The target is a YCII-related domain-containing protein from Actinomycetes, possibly a single domain of it.

Target sequence: MEFALLVFGQETDWDRMTPQEREERFTANRAYGRAMTEAGVRIVYGARLARPACAEHEERAGEGVREVGGLWIIDVPSEEEALSWARAMPLSDSGRVEVRRCDGPPRDRESARPPA

Starting antibody Fv, with heavy chain (HC) and light chain (LC) each numbered sequentially: VH: QVQLQQSDAELVKPGASVKISCKASGYTDDFRTFHWVKQKPEQGLEWIGYIAPEFDKKKYNEKFKGKATLTADKSSSTAYMQLNSLTSEDSAVYFCKMSSHFYWGQGTTLTVSS VL: DIVMTQSQKFMSTSLGNRVSVTCKASQNIYNYLAWFQQKPGQSPKTLIYSASNRFSGVPDRFTGSGSGTDFTLTINNVQSEDLAEYFCQQNYYSTATFGGGTKLEIK

Backbone model:
């Protein structure tokens, strides 16, 4: 089953980070993805998302608005396993993750590769 | 080159507990997942579980829940497996395996004898 | 649980021959399959990961193929040191399971 792990609450913090702090976050995200792969989780997709371009988000940016700043799509046997990985995710103090089952047929796996 | 060094063979009585260690050396990554495998000569290989210490993430084969407890010491790059309430069915060779590049420890022989 | 089946428990061959060890999964595991070699009294050694990728230091006479449910380890030009037991393993869904093994004898 495919689950989306939607990462929230990091947009304002990101803009205030030094280059070193941003690199530390990238390193933590790479390590999280590696841990999932080493545990046999199929990562269908993972990305950090840019700031939204919508005018509504511009109005909300100054409030510490919880916008989606990243996602993982993972293939695991159950919602319980997806939630277990979500709880393990390295997050800032303001960050949170939402788990949502992908409602549809699984993606074709030929375009995805496990890490070496 | 990554090396996995396991603790020595154990001879124990039924009902006892044992703690097997697996120390990783020669690796440069801080983020490792350790798997544990049981081998009996006539029953092949069985996966026990894994531990990803950096993320406090564990998973057990349902067959081994309550039998095995996985822990780790991140500072020493050492994984541990405790086996409880030992019986003769627990007599086997136990391997640790670091899933990155599929390295195997040398194995720890456990003999449970009355 | 995903059941891994190696239907041949024993195989016998001669030096220089080509042999194929088969492994079947009870459900789609994509390419999440590894092959291991275990010589008597030794720990397993990785031959193939991700169904078709040779592990570091493995001779090119070992090749892996297949995806989904049907997988093959091919040993070309069999050598005396290839006397061993060969296991497949899936690591899809974090609940790794192993095939029952295939013992290769060399005459």
């Amino acid at each position: 089953m495919e689950f989306a792990l939607l990462v929230f609450g990091q947009e304002t913090d990101w803009d205030r980070m030094t280059p070193q702090e941003r690199e530390e976050r990238f390193t933590a995200n790479r390590a999280y993805g590696r841990a999932m792969t080493e545990a046999g989780v199929r990562i269908v997709y993972g990305a950090r998302l840019a700031r939204p371009a919508c005018a509504e988000h511009e109005e909300r940016a100054g409030e510490g608005v919880r916008e989606v700043g990243g996602l993982w799509i993972i293939d695991v046997p159950s919602e319980e396993e997806a939630l277990s990985w979500a709880r393990a995710m390295p997050l800032s103090d303001s960050g949170r993750v939402e788990v949502r089952r992908c409602d549809g047929p699984p993606r074709d796996r030929e375009s995805a590769r496990p890490p070496a | 080159q990554v090396q996995l060094q396991q603790s020595d063979a154990e001879l124990v009585k039924p009902g006892a507990s044992v703690k097997i260690s697996c120390k990783a050396s020669g690796y440069t990554d801080d983020f490792r997942t350790f798997h544990w495998v049981k081998q009996k000569p006539e029953q092949g290989l069985e996966w026990i579980g894994y531990i990803a210490p950096e993320f406090d993430k564990k998973k057990y084969n349902e067959k081994f829940k309550g039998k095995a407890t996985l822990t780790a010491d991140k500072s020493s790059s050492t994984a541990y497996m405790q086996l409880n309430s030992l019986t003769s069915e627990d007599s086997a060779v136990y391997f640790c395996k670091m899933s990155s590049h599929f390295y195997w420890g040398q194995g720890t022989t456990l003999t449970v004898s009355s | 649980d995903i059941v891994m089946t190696q239907s041949q428990k024993f195989m016998s061959t001669s030096l220089g021959n080509r042999v194929s060890v088969t492994c079947k999964a009870s459900q789609n595991i994509y390419n999440y399959l590894a092959w291991f070699q275990q010589k008597p009294g030794q720990s397993p050694k990785t031959l193939i990961y991700s169904a078709s990728n040779r592990f570091s230091g493995v001779p090119d006479r070992f090749t892996g193929s297949g995806s989904g449910t049907d997988f093959t380890l091919t040993i070309n030009n069999v050598q005396s040191e290839d006397l061993a037991e060969y296991f497949c393993q899936q690591n899809y869904y974090s609940t790794a399971t192993f095939g029952g093994g295939t013992k290769l004898e060399i005459k």

Every structure and outcome here is a computed prediction, and nothing said about binding has been measured.

## HC F55Y

With the starting design as the template, what does the mutation HC F55Y do in CDR-H2?

Prediction: The modelled interaction gets much weaker. HC F55 lies against target A31, Y32, A35 and P90, whereas the tyrosine candidate has no reliable placement. This largely nonpolar patch may lack room or a partner for the added hydroxyl.

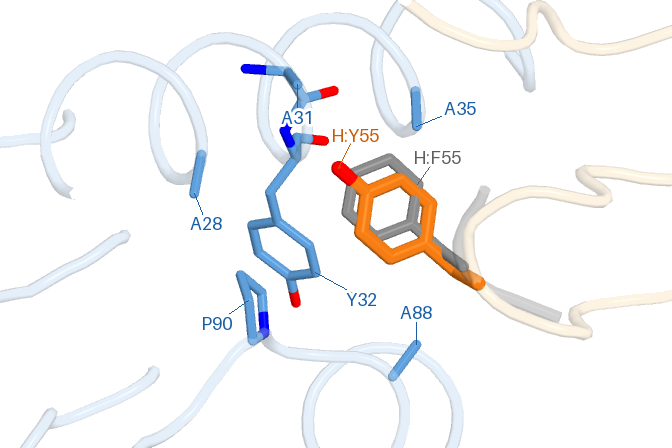
HC F55Y near target A31, Y32, A35 and P90, with the old side chain gray, the new one orange and target residues blue. These views use one predicted model apiece and draw its polar contacts as dashes; a bond that most other predictions lack is treated as absent in the text.

## HC K57V

How does the same loop respond to HC K57V?

Prediction: The candidate scores above the template and replaces it. Lysine forms a salt bridge with target E81 and a hydrogen bond to S84, and touches S84 and W85. Valine keeps only the packing. The pose shifts, bringing HC T33 and H35 against target A39, while HC T33 exchanges a hydrogen bond to E38 for one to the A35 backbone. A compact nonpolar side chain may allow a fit worth more than the salt bridge.

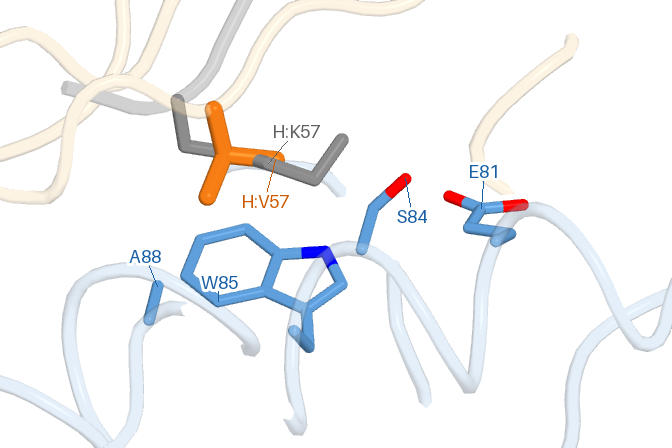
HC K57V beside target E81, S84 and W85.

## LC Y92G

What follows from LC Y92G in CDR-L3?

Prediction: The mutation is computed to be highly unfavorable. In the template, LC Y92 rests on target R42 and hydrogen-bonds to it through both backbone and side chain. With glycine, no dependable pose emerges, probably because the ring's contacts vanish and the loop loosens.

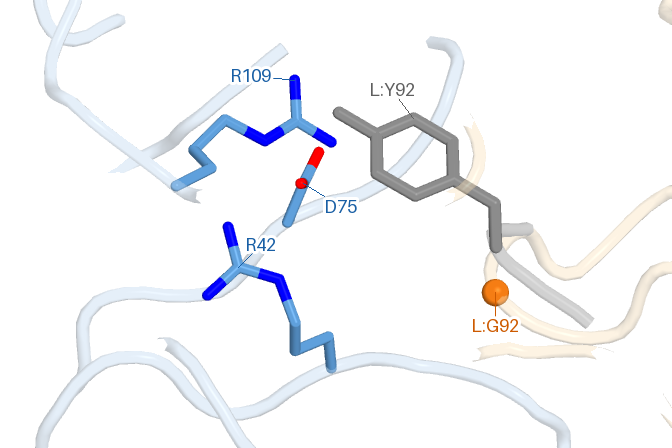
LC Y92G with target R42, D75 and R109.

## HC V57D

What happens when HC V57D introduces an acid?

Prediction: This candidate scores far below the template. Valine's packing on target S84 and W85 gives way to an uncertain pose. Aspartate is similar in size, but its charge is probably costly to bury against tryptophan and may be repelled by target E81.

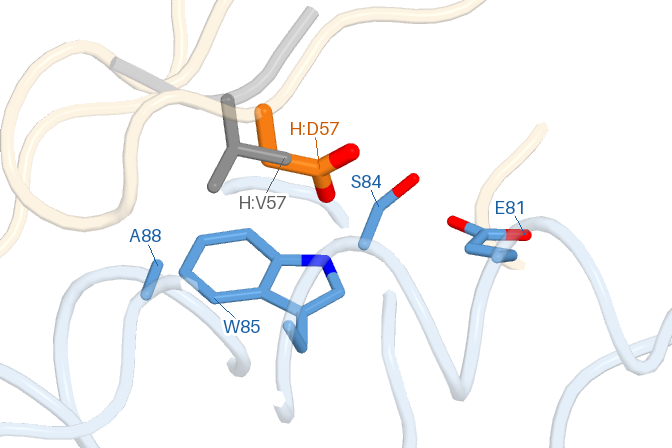
HC V57D overlaid on the template's pose, near target E81, S84 and W85.

## HC Y50F

How much does a hydroxyl matter in the CDR-H2 mutation HC Y50F?

Prediction: The modelled interaction weakens sharply. HC Y50 packs against target A39 and W85 and hydrogen-bonds to E81 and W85. Phenylalanine retains the ring but cannot make those bonds, and the candidate cannot be placed with confidence. The hydroxyl appears to be an anchor.

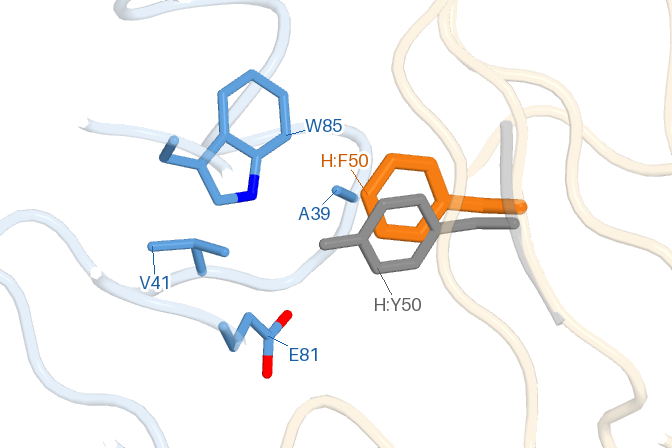
HC Y50F overlaid on the template's pose, among target A39, E81 and W85.

## HC V57I

What does one more carbon do in HC V57I?

Prediction: The change is computed to be strongly unfavorable. Isoleucine keeps valine's contacts with target S84 and W85 and also reaches A88, but HC A52 and F55 both lose W85. The extra bulk may hold these neighbors off the tryptophan, so being nonpolar seems insufficient here.

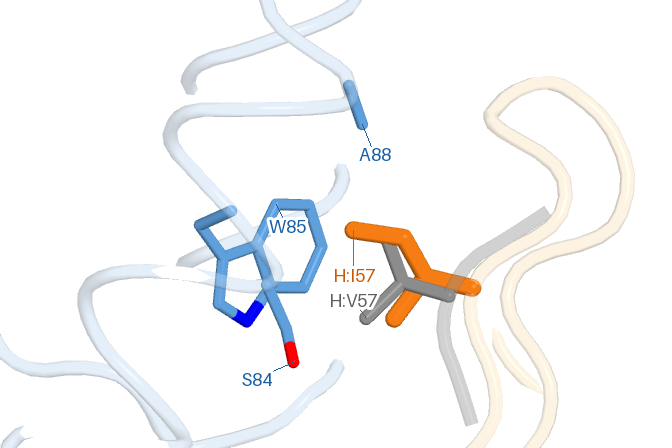
HC V57I with target S84, W85 and A88.

## HC T33V

In CDR-H1, how does HC T33V fare?

Prediction: The modelled interaction gets stronger, and this candidate becomes the template. Threonine touches target E38 and A39 and hydrogen-bonds to the A35 backbone. Valine gives up that bond and packs against all three, while HC F31 gains contact with target R34, A35 and E38. A methyl group probably suits this alanine-rich helix face better than a hydroxyl does.

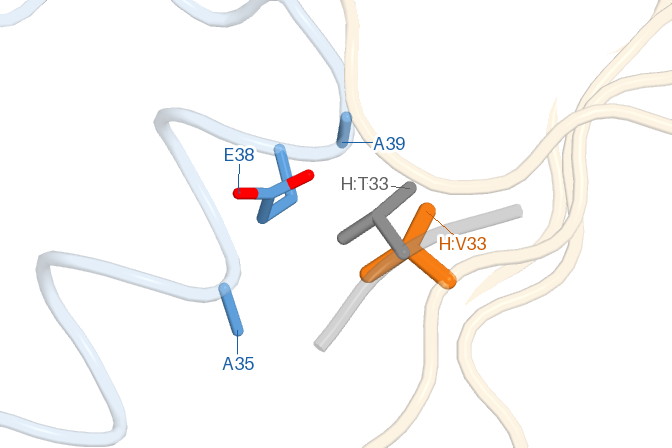
HC T33V beside target A35, E38 and A39.

## HC F31D

What comes of exchanging a ring for a charge with HC F31D?

Prediction: The mutation is computed to be favorable and joins the template. Phenylalanine lies across target A31, R34, A35 and E38, and aspartate replaces that packing with a salt bridge to R34. Elsewhere, LC Y92 gains a backbone hydrogen bond to target R42 and contact with D75, while contacts with A88 and R109 lapse. Pairing with the arginine plausibly outweighs the lost packing.

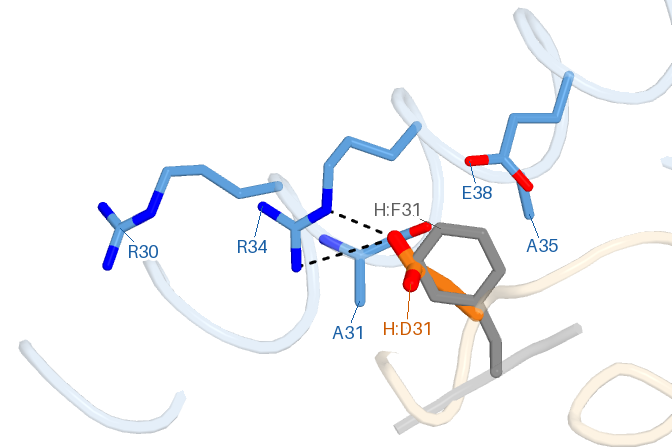
HC F31D near target A31, R34, A35 and E38.

## HC Y50N

How does a small polar residue serve in HC Y50N?

Prediction: The candidate scores below the template. Asparagine hydrogen-bonds to the target A39 backbone but loses tyrosine's packing and its bonds to E81 and W85. The salt bridge from HC K65 to target E80 also disappears. Taken with HC Y50F, this suggests that the position needs both the ring and its hydroxyl.

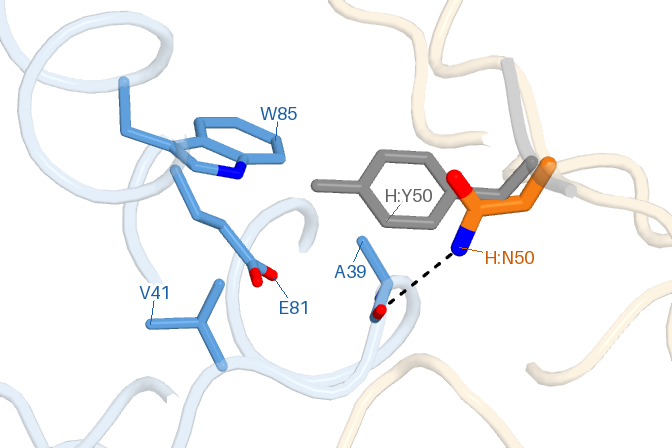
HC Y50N with target A39, E81 and W85.

## HC V33I

What is the effect of lengthening a side chain with HC V33I?

Prediction: The modelled interaction gets weaker. Isoleucine still touches target A35, E38 and A39, but valine's backbone hydrogen bond to E38 is lost, even as HC S99 gains a bond to the E38 backbone. The larger group may push the loop slightly off the helix.

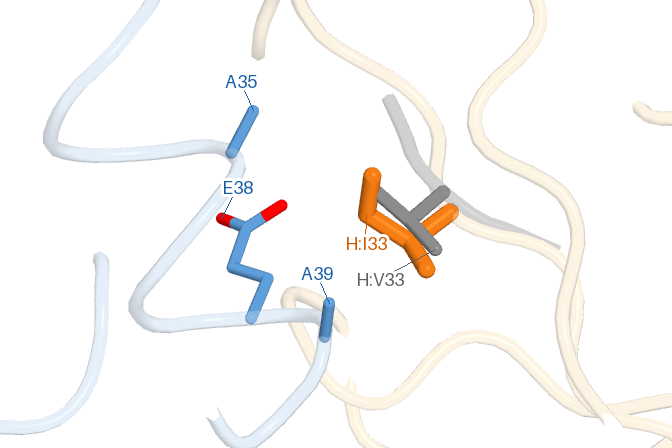
HC V33I against target A35, E38 and A39.

## LC N31S

Over in CDR-L1, what does LC N31S change?

Prediction: The candidate scores about level with the template, which stays. Asparagine touches target P115, whereas serine has no lasting contact, and LC Y30 and Y92 pick up target R109. Contacts along this end of the target may be interchangeable.

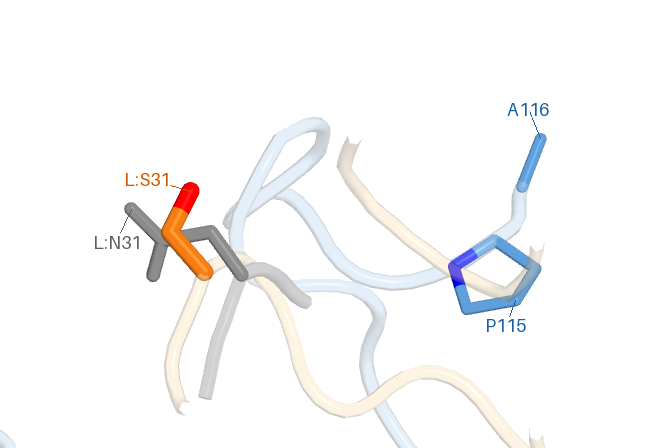
LC N31S near target P115 and A116.

## HC D29Y

What about an aromatic ring in CDR-H1, through HC D29Y?

Prediction: The mutation is computed to be neutral and is not kept. HC D29, salt-bridged to target R34 in the starting design, only grazes it in the template. Tyrosine finds no steady partner, though HC D31 gains contact with target A35. With HC D31 pairing with R34, this second acid seems dispensable.

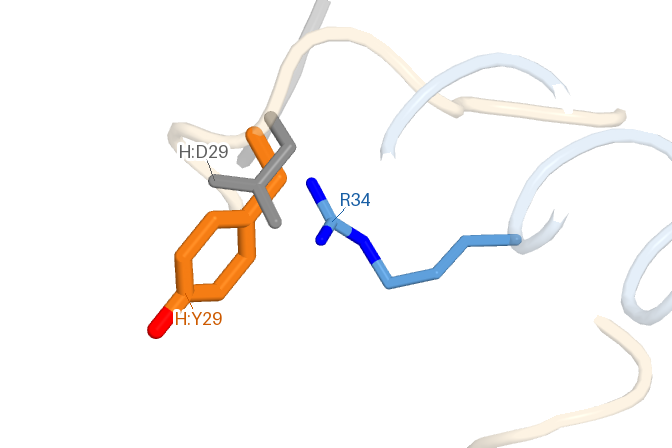
HC D29Y with target R34.

## LC Y30W

How does the larger ring of LC Y30W affect the interface?

Prediction: The modelled interaction is essentially unchanged, and the template stands. Tyrosine packs on target R113, while tryptophan meets R109, P114 and P115, and LC Y32 gains a hydrogen bond to the P115 backbone. These additions may count for little if the target's tail is mobile.

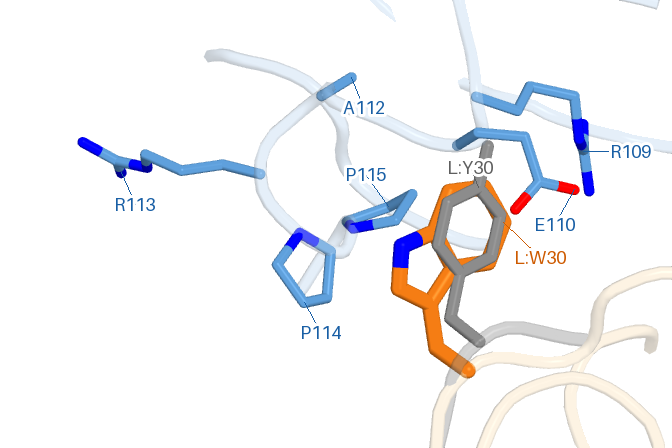
LC Y30W among target R109, R113, P114 and P115.

## HC D29F

And what does a purely nonpolar ring do in HC D29F?

Prediction: This candidate roughly ties with the template and is set aside. Aspartate's glancing contact with target R34 goes, and phenylalanine makes no stable contact in its place. The position appears to lie outside the working interface.

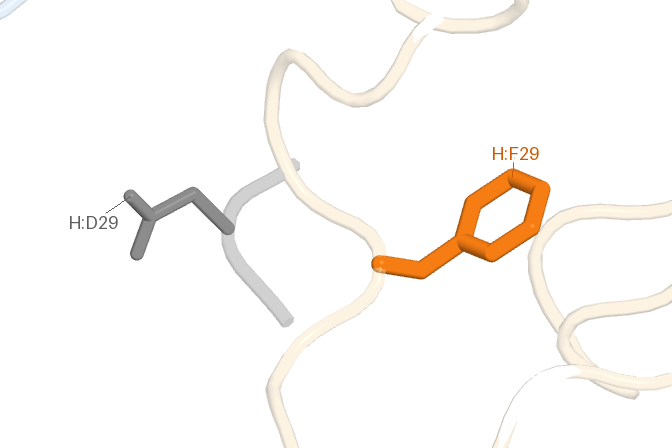
HC D29F with the template overlaid on the new pose and no target residue close enough to draw.

## HC R32I

What happens when HC R32I removes a charge from CDR-H1?

Prediction: The computed effect is negligible, so the template keeps arginine. Its salt bridge to target E38 is lost, and isoleucine has no persistent contact. HC S100 gains hydrogen bonds to E38 and HC D31 touches target A35, which might compensate.

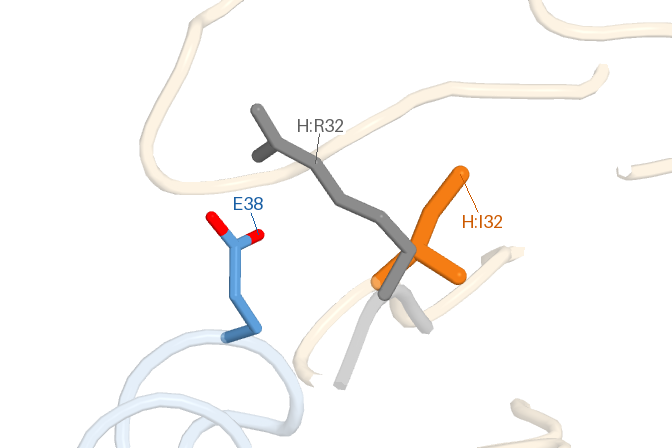
HC R32I near target E38.

## HC R32K

How does a different positive side chain behave in HC R32K?

Prediction: Again the candidate scores on a par with the template and is not adopted. Lysine fails to hold the salt bridge to target E38, and no replacement contacts appear. The simpler reading of both mutations is that this bridge contributes little.

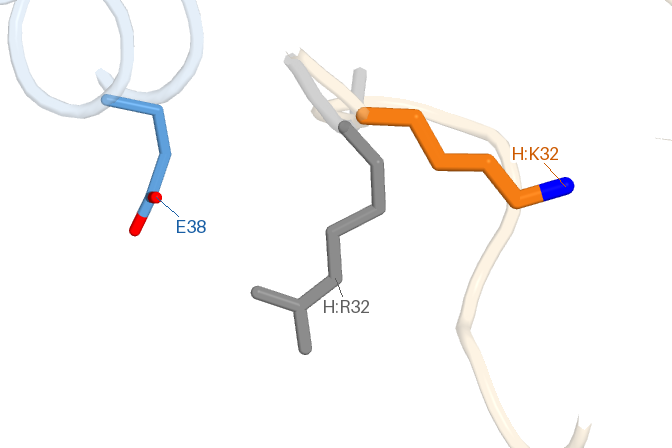
HC R32K near target E38.

## HC A52H

Back in CDR-H2, what results from HC A52H?

Prediction: The modelled interaction becomes far weaker. Alanine touches target W85, and histidine adds contact with A35 and a hydrogen bond to E38. However, HC V33 loses target A35, and HC H35 loses both A39 and its bond to the E38 backbone. Despite small LC gains on the target's tail, the ring seems to wedge the central contacts apart.

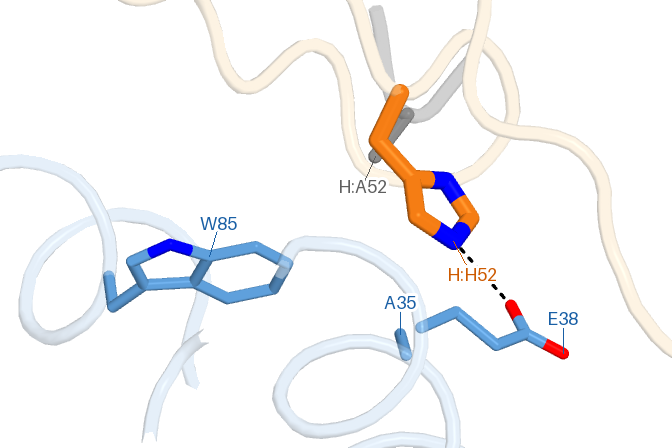
HC A52H with target A35, E38 and W85.

## LC T95F

What does LC T95F do in CDR-L3?

Prediction: The mutation is computed to make no real difference and is left out. Threonine only brushes target P77, while phenylalanine packs against it. The contacts do not explain why this brings no gain.

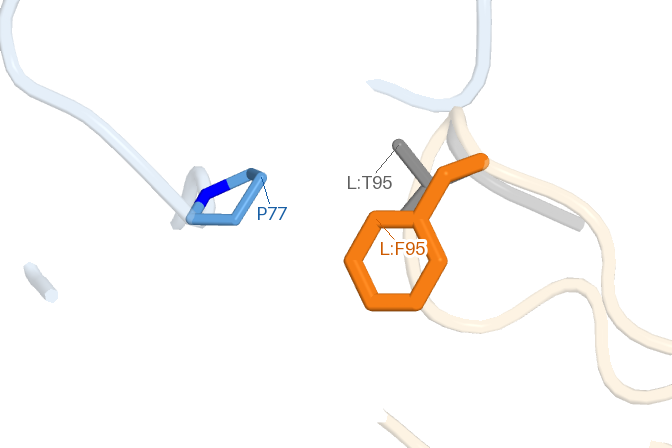
LC T95F beside target P77.

## What the target wants

The best design carries HC F31D+T33V+K57V. It scores far above the starting design, and its interface is predicted with confidence.

Final sequence: VH: QVQLQQSDAELVKPGASVKISCKASGYTDDDRVFHWVKQKPEQGLEWIGYIAPEFDVKKYNEKFKGKATLTADKSSSTAYMQLNSLTSEDSAVYFCKMSSHFYWGQGTTLTVSS VL: DIVMTQSQKFMSTSLGNRVSVTCKASQNIYNYLAWFQQKPGQSPKTLIYSASNRFSGVPDRFTGSGSGTDFTLTINNVQSEDLAEYFCQQNYYSTATFGGGTKLEIK

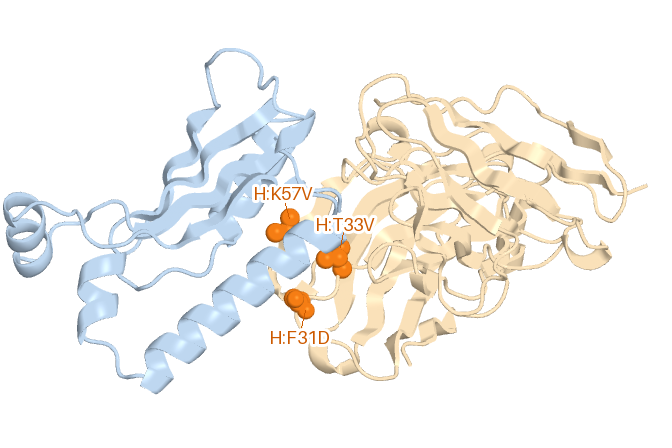
The final complex, with the target pale blue, the binder pale orange and the side chains that differ from the start as orange spheres.

The predictions favor a close, mostly nonpolar fit against the target helices bearing A35, A39 and W85. That means valine at HC 33 and 57, alanine at HC 52 and phenylalanine at HC 55, with HC H35 bonding to the target E38 backbone.

Around this core, they favor specific polar partners: aspartate at HC 31 for target R34, and tyrosine at HC 50 for E81 and W85. LC Y92 supplies a large side chain against target R42 and D75. HC 29 and 32 and LC 30, 31 and 95 tolerate the mutations tried without a predicted gain.

The predictions argue against extra bulk at HC 33, 52 or 57, an acid at HC 57, adding a hydroxyl at HC 55, removing the one at HC 50, and stripping the side chain from LC 92. In the core, a new contact appears to be a poor trade when it displaces those of its neighbors.